# Designing a minibinder against shikimate kinase

The target was shikimate kinase from Bacillota.

Target sequence: MLIALIGDSCTGKSSIAEQLRSSMAATVFSGKDYLRLAKDETTAAALFKEQLAAAVAGGAIVYVISEPEQLDLLPKGALRVLVTASLETIQRRFTERMHGTLPAPVADMLKRKHGRFEAGEYALRIDTDQMSAAEACSRILSISLQDKAE

Starting binder: SSKESKKEAKKILKQFLKPLKKLEEKAKKDGNDEESEKLEKLIKAVERYLKDYRKGSPEDVFSIILEFFD

A model of the two together, with the target as the first chain:
Amino acid sequence: MLIALIGDSCTGKSSIAEQLRSSMAATVFSGKDYLRLAKDETTAAALFKEQLAAAVAGGAIVYVISEPEQLDLLPKGALRVLVTASLETIQRRFTERMHGTLPAPVADMLKRKHGRFEAGEYALRIDTDQMSAAEACSRILSISLQDKAE
Amino acid sequence: SSKESKKEAKKILKQFLKPLKKLEEKAKKDGNDEESEKLEKLIKAVERYLKDYRKGSPEDVFSIILEFFD
Repeated sequence: MLIALIGDSCTGKSSIAEQLRSSMAATVFSGKDYLRLAKDETTAAALFKEQLAAAVAGGAIVYVISEPEQLDLLPKGALRVLVTASLETIQRRFTERMHGTLPAPVADMLKRKHGRFEAGEYALRIDTDQMSAAEACSRILSISLQDKAE
Repeated sequence: SSKESKKEAKKILKQFLKPLKKLEEKAKKDGNDEESEKLEKLIKAVERYLKDYRKGSPEDVFSIILEFFD
């Protein structure tokens, strides 16, 4: 099984990924973590694509995606999950982790990036303003079982 | 000017060092080697920018910080 958690920074994707790691014994990759697979970036990307394709057939991988170019690494059959939060929540979560500081350039980057993934096709859309990581994990697992029963 | 904009970015990035180092210390205490290694690299990237801020790109460093908050 391959699960892609797709969304902006500070939406809570990593918390959901950690719940899935525990529930499925999944291997978690985030962003460019796949570069550790080889010294050469092209080779690392090719090896990663092979691992993702194998996970569709029977493995357990969660891939956390925050940049649109990373979508190009996904094979057919990935369970695509959109993870969203309001811009206000995203900026508040950043501020809280950085001890009350949200500099204007960072706020502007969060605003410019906000909503870049919304137009895509997803099996599930999760709003972390409303749903905990544990609830999100349960819904993702439930959809995965339904797909298997087909 | 470009020089004044880079001085302002330097001040902002300097403010992030303490929170990032606290996060790294917590990751080490919790035995989270993967997170602590990512934070060490991020802190080094901030420190490299601060050492010669006139030649660096502060937007690149801000983007690296945001990527950590996946």

All structures and outcomes here were computed by a prediction model, so real binding may differ.

Step 1. The swap Lys22→Glu, in the binder's first helix, replaced a lysine that only grazed the target's His99. The variant was predicted to bind more tightly and became the parent sequence. Glu22 rested against this loop histidine and formed a hydrogen bond with it, the likely source of the gain.

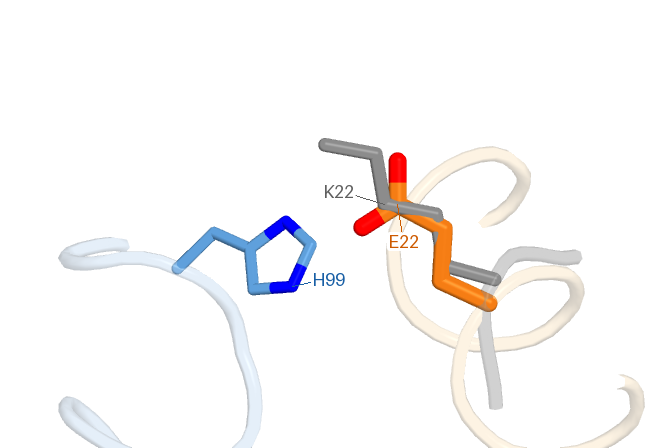
Lys22→Glu beside target His99, with the old side chain in gray, the new one in orange and the target in blue. Only one of the repeated predictions is pictured each time, with dashes for its possible hydrogen bonds; a bond that most other predictions lack is treated as absent in the text.

Step 2. Asp70→Pro changed the binder's last residue, which had backbone hydrogen bonds to target Lys13 and Ser14, a salt bridge to Lys13, a hydrogen bond to Ser66 and contact with Val64. The swap was expected to hurt and was dropped. Proline touched Lys13, Ser14 and Val64 but made none of the polar links, probably because it lacks both a charged side chain and a backbone NH.

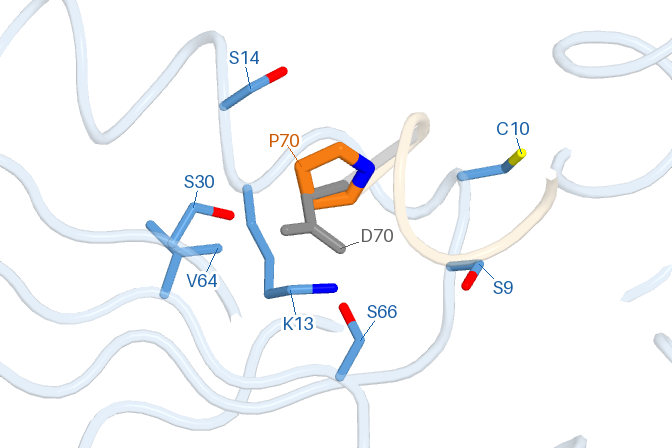
Asp70→Pro among target Lys13, Ser14, Val64 and Ser66.

Step 3. In the second helix, Glu34→Leu removed a charge that paired with target Arg21 but also sat near the negative Asp33. This was predicted to be neutral, so the parent sequence stood. Leucine merely brushed target Arg36, and losing an attraction and a repulsion together may have evened out.

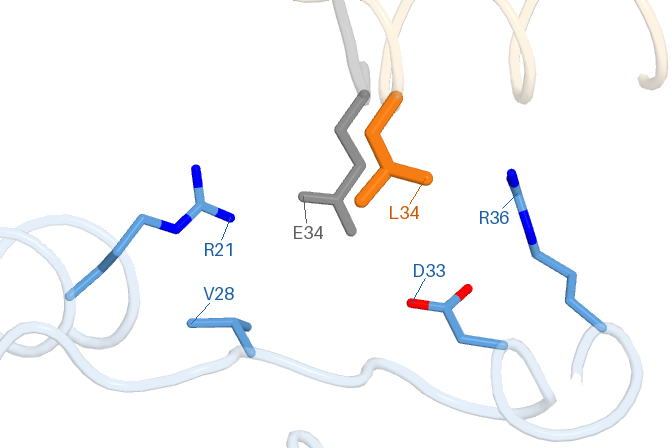
Glu34→Leu with target Arg21, Asp33 and Arg36.

Step 4. Phe16→Tyr added a hydroxyl to a first-helix ring nestled among target Phe94, Met98, Thr101, Pro103 and Val106. The variant was predicted to bind much more weakly and was discarded. Tyrosine lost touch with Thr101 and Pro103, suggesting that this largely hydrophobic patch accommodated a longer, polar-tipped ring poorly.

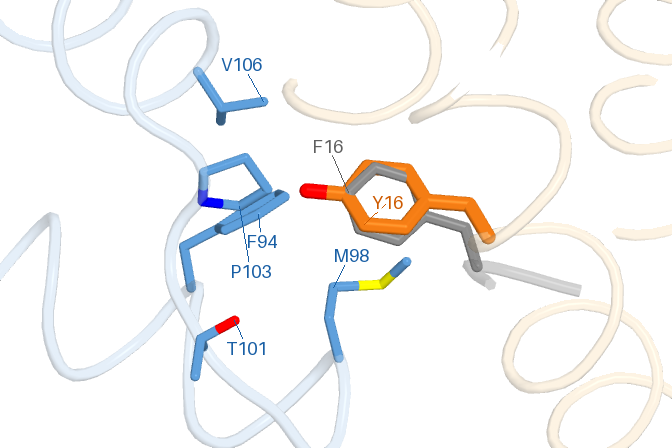
Phe16→Tyr among target Phe94, Met98, Thr101, Pro103 and Val106.

Step 5. Pro19→Glu replaced a first-helix proline lying against target Met98 and His99. The predicted effect was strongly negative, and proline stayed. Glutamate only skimmed target Thr101, while the binder's distant Phe69 and Asp70 lost backbone hydrogen bonds to target Cys10 and Lys13. Trading a compact ring for a charged chain may have shifted the whole binder.

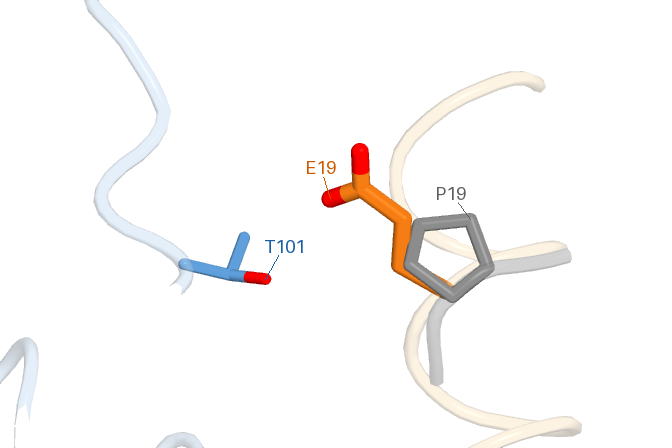
Pro19→Glu near target Thr101, with the old binder overlaid on the new pose.

Step 6. Glu22→Leu put a hydrophobic residue in place of the glutamate bonded to target His99. It was predicted to be deleterious and was not kept. Leucine still leaned on the histidine but could not hydrogen-bond to it, which suggested that the polar link mattered beyond simple contact.

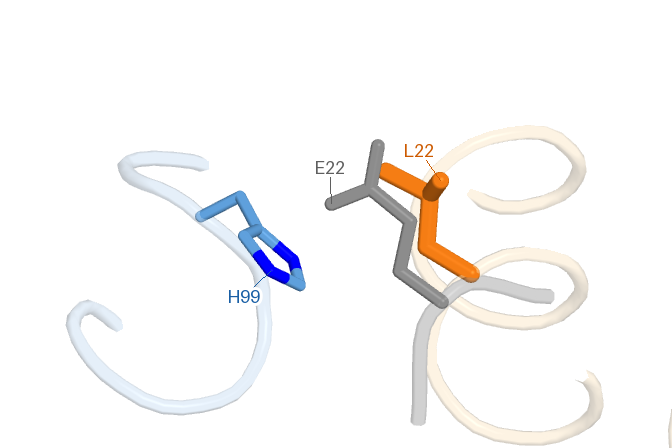
Glu22→Leu beside target His99.

Step 7. Lys38→Tyr exchanged the second-helix lysine that formed a salt bridge with target Asp33. The swap was expected to hurt badly, and lysine remained. Tyrosine found no stable partner, and the binder's Pro19 contact and Glu22 hydrogen bond with target His99 also disappeared. The charge pair may have helped hold the binder in position.

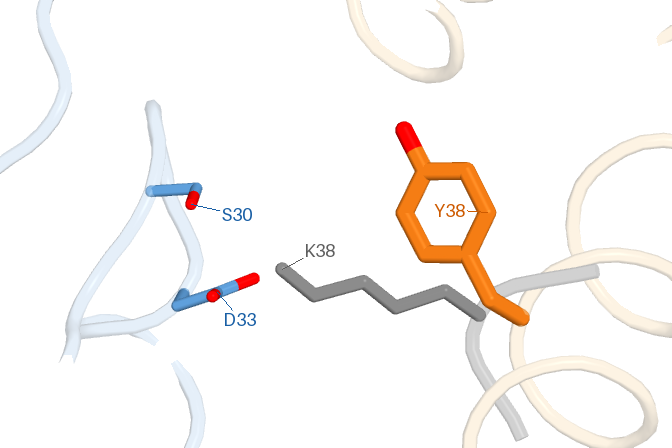
Lys38→Tyr with target Ser30 and Asp33.

Step 8. Pro19→Gly stripped away the ring that met target Met98 and His99. This design was predicted to bind far more weakly and was set aside. Glycine hardly reached Met98, and binder Glu22 lost its hydrogen bond to His99. Together with the glutamate result, this suggested that proline's shape and rigidity helped seat the first helix.

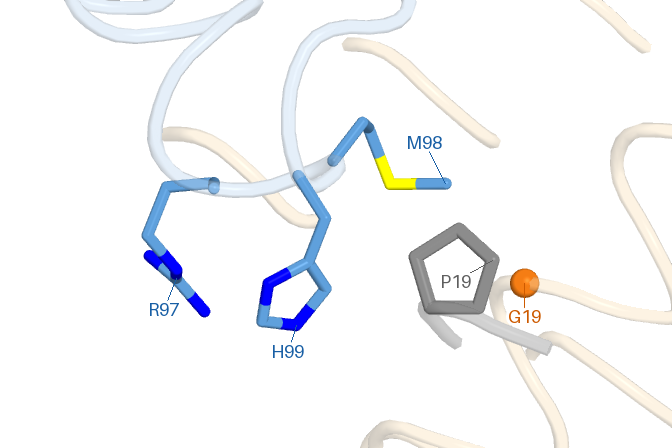
Pro19→Gly near target Arg97, Met98 and His99.

Step 9. At the end of the third helix, Phe69→His altered a residue that touched target Cys10, Phe94, Arg97 and Met98 and shared a backbone hydrogen bond with Cys10. It was predicted to be highly deleterious and went no further. Histidine kept all these partners, and new contacts appeared elsewhere, so the contacts did not explain the result. A smaller, more polar ring may be less suited to burial against Phe94 and Met98.

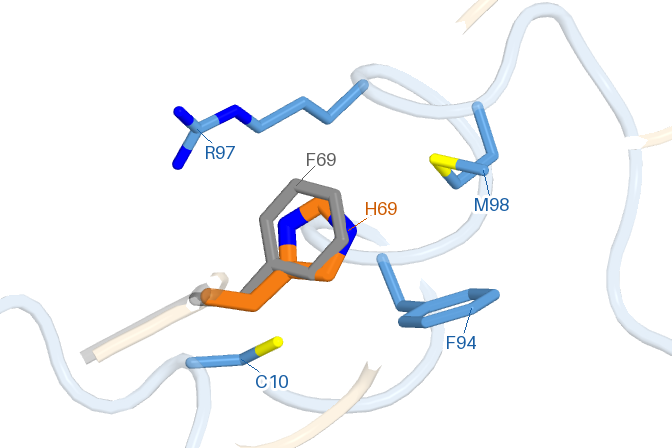
Phe69→His among target Cys10, Phe94, Arg97 and Met98.

Step 10. Leu66→Ile moved the branch point of a third-helix side chain that sat against target Phe94, Met109 and Leu110. The swap was expected to help and joined Glu22 in the parent sequence. Isoleucine kept a backbone hydrogen bond to target Ser9 and traded Phe94 for Val106, while binder Ile65 picked up Phe94. A better hydrophobic fit may have outweighed the loss of polar links, including those from binder Asp70 to target Lys13.

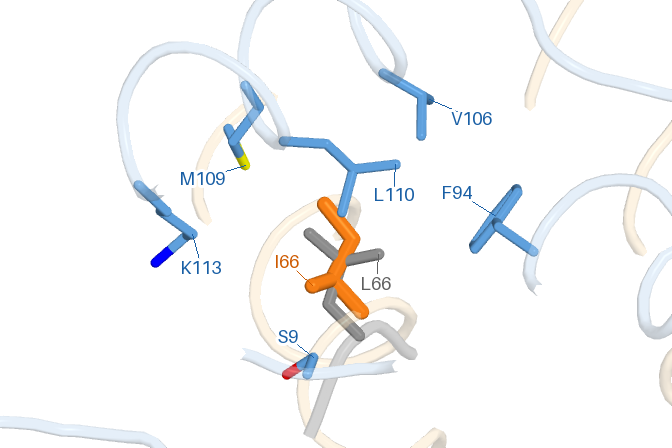
Leu66→Ile with target Ser9, Phe94, Val106, Met109 and Leu110.

Step 11. One helical turn away, Phe62→Leu shrank the side chain covering target Val106 and Met109. The predicted effect was sharply negative, leaving the parent sequence unchanged. Leucine reached only Met109, so it was probably too small to span this hydrophobic face of the target helix.

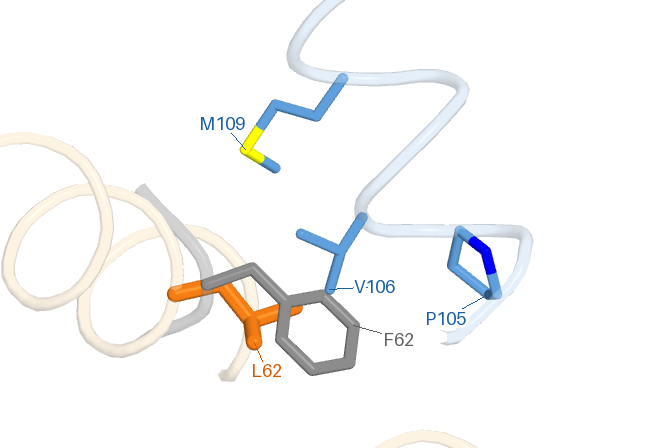
Phe62→Leu beside target Pro105, Val106 and Met109.

Step 12. Phe16→Met substituted a flexible chain for the ring contacting target Phe94, Met98, Thr101, Pro103 and Val106. It was predicted to be beneficial and was carried forward. Methionine retained all those neighbors except Thr101, so added contacts at this position were not the explanation. It may have molded to the patch better than either phenylalanine or tyrosine, and binder Ser63 also came to rest on target Met109.

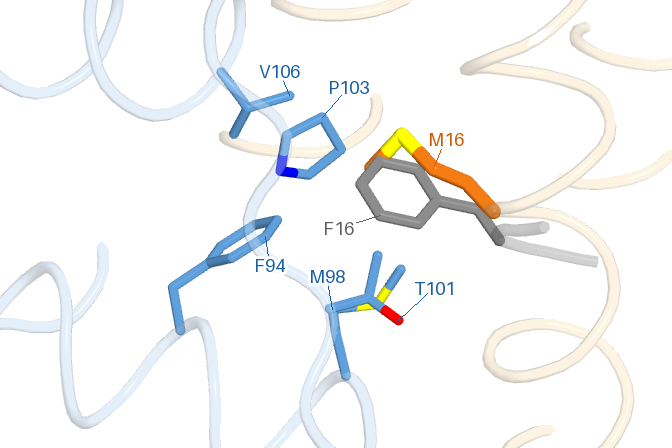
Phe16→Met among target Phe94, Met98, Thr101, Pro103 and Val106.

Step 13. Lys26→Glu reversed the charge of a first-helix residue with no lasting hold on the target. The variant was predicted to bind about as tightly as the parent sequence and was not adopted. Glutamate made only glancing contact with target His99, probably too peripheral to matter.

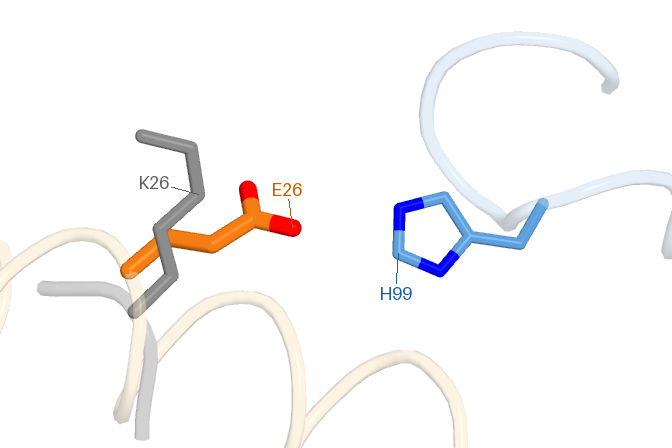
Lys26→Glu near target His99.

Step 14. Phe62→Trp enlarged the ring that by then lay across target Pro105, Val106 and Met109. The swap was expected to hurt, so phenylalanine was retained. Tryptophan touched the same residues, but binder Met16 lost target Phe94 and Val106, and binder Ser63 lost Met109. The extra bulk seemed to lift its neighbors off the surface.

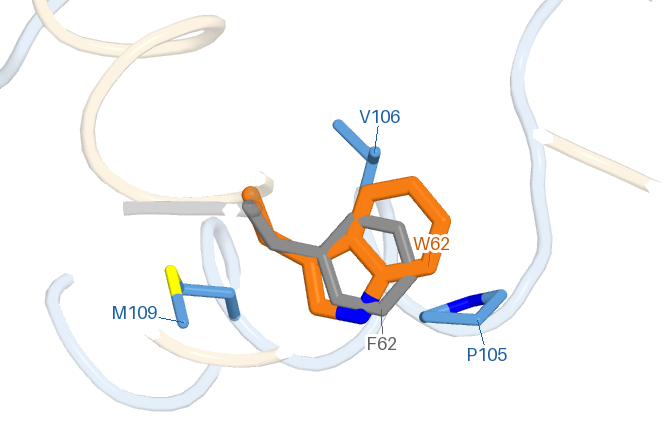
Phe62→Trp beside target Pro105, Val106 and Met109.

Step 15. Glu22→Gln removed the charge from the binder's hydrogen-bonding partner for target His99. The predicted effect was neutral, and glutamate stayed. Glutamine preserved both the contact and the hydrogen bond. Set beside lysine and leucine, it suggested that the bond counted for more than the negative charge.

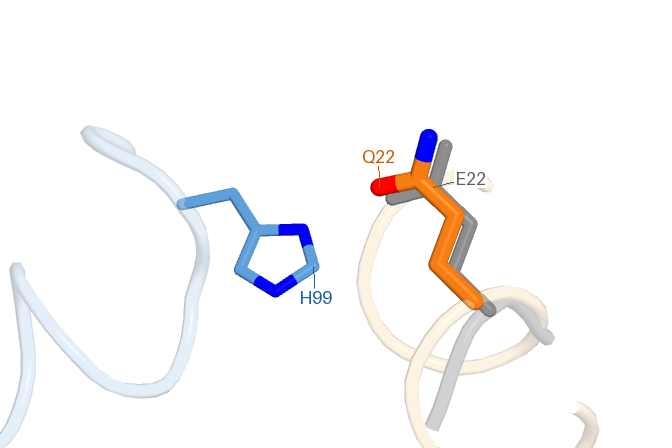
Glu22→Gln beside target His99.

Step 16. Ile12→Ser placed a small polar residue where the first helix met target Pro103 and Pro105. It was expected neither to help nor to hurt, and was not taken up. Serine still touched both prolines, and binder Glu8 gained contact with Pro105, so hydrophobic bulk appeared dispensable here.

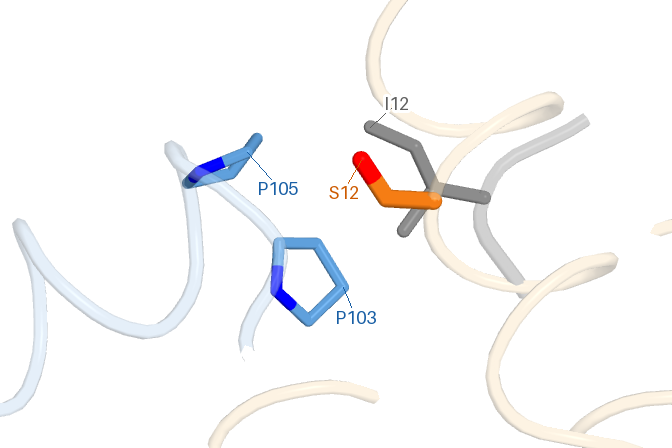
Ile12→Ser with target Pro103 and Pro105.

The best design combined Lys22→Glu, Leu66→Ile and Phe16→Met, and was predicted to bind far more tightly than the starting binder, with a confidently modelled interface.

Final binder: SSKESKKEAKKILKQMLKPLKELEEKAKKDGNDEESEKLEKLIKAVERYLKDYRKGSPEDVFSIIIEFFD

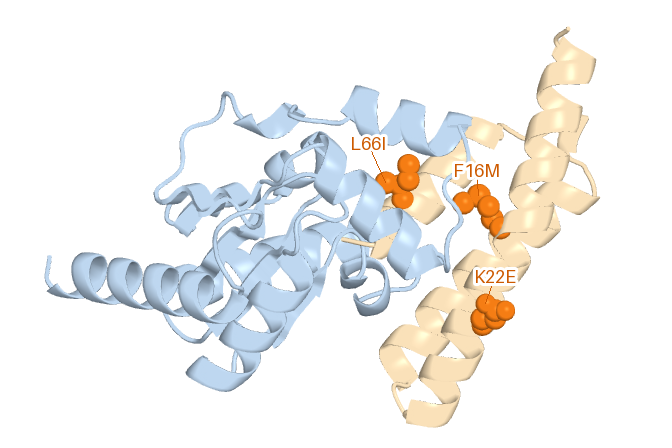
The final complex, with the target in pale blue, the binder in pale orange and the side chains that differ from the start as orange spheres.

The predictions favored a binder that covered the target's hydrophobic surface, from Phe94 and Met98 to Val106, Met109 and Leu110, with closely fitting nonpolar side chains. On the binder, that meant flexible methionine at 16, proline at 19, isoleucine at 66 and phenylalanine at 62 and 69. They disfavored more polar rings at 16 and 69, glutamate or glycine at 19, and both the smaller leucine and the larger tryptophan at 62.

Around that core, the predictions favored specific polar partners: glutamate or glutamine at 22 to hydrogen-bond with target His99, lysine at 38 to pair with target Asp33, and aspartate at 70 to hydrogen-bond near target Lys13. Leucine, tyrosine and proline at those respective positions were all expected to weaken binding. Binder positions 12, 26 and 34 each tolerated the one swap tried, making them the likeliest places for further variation.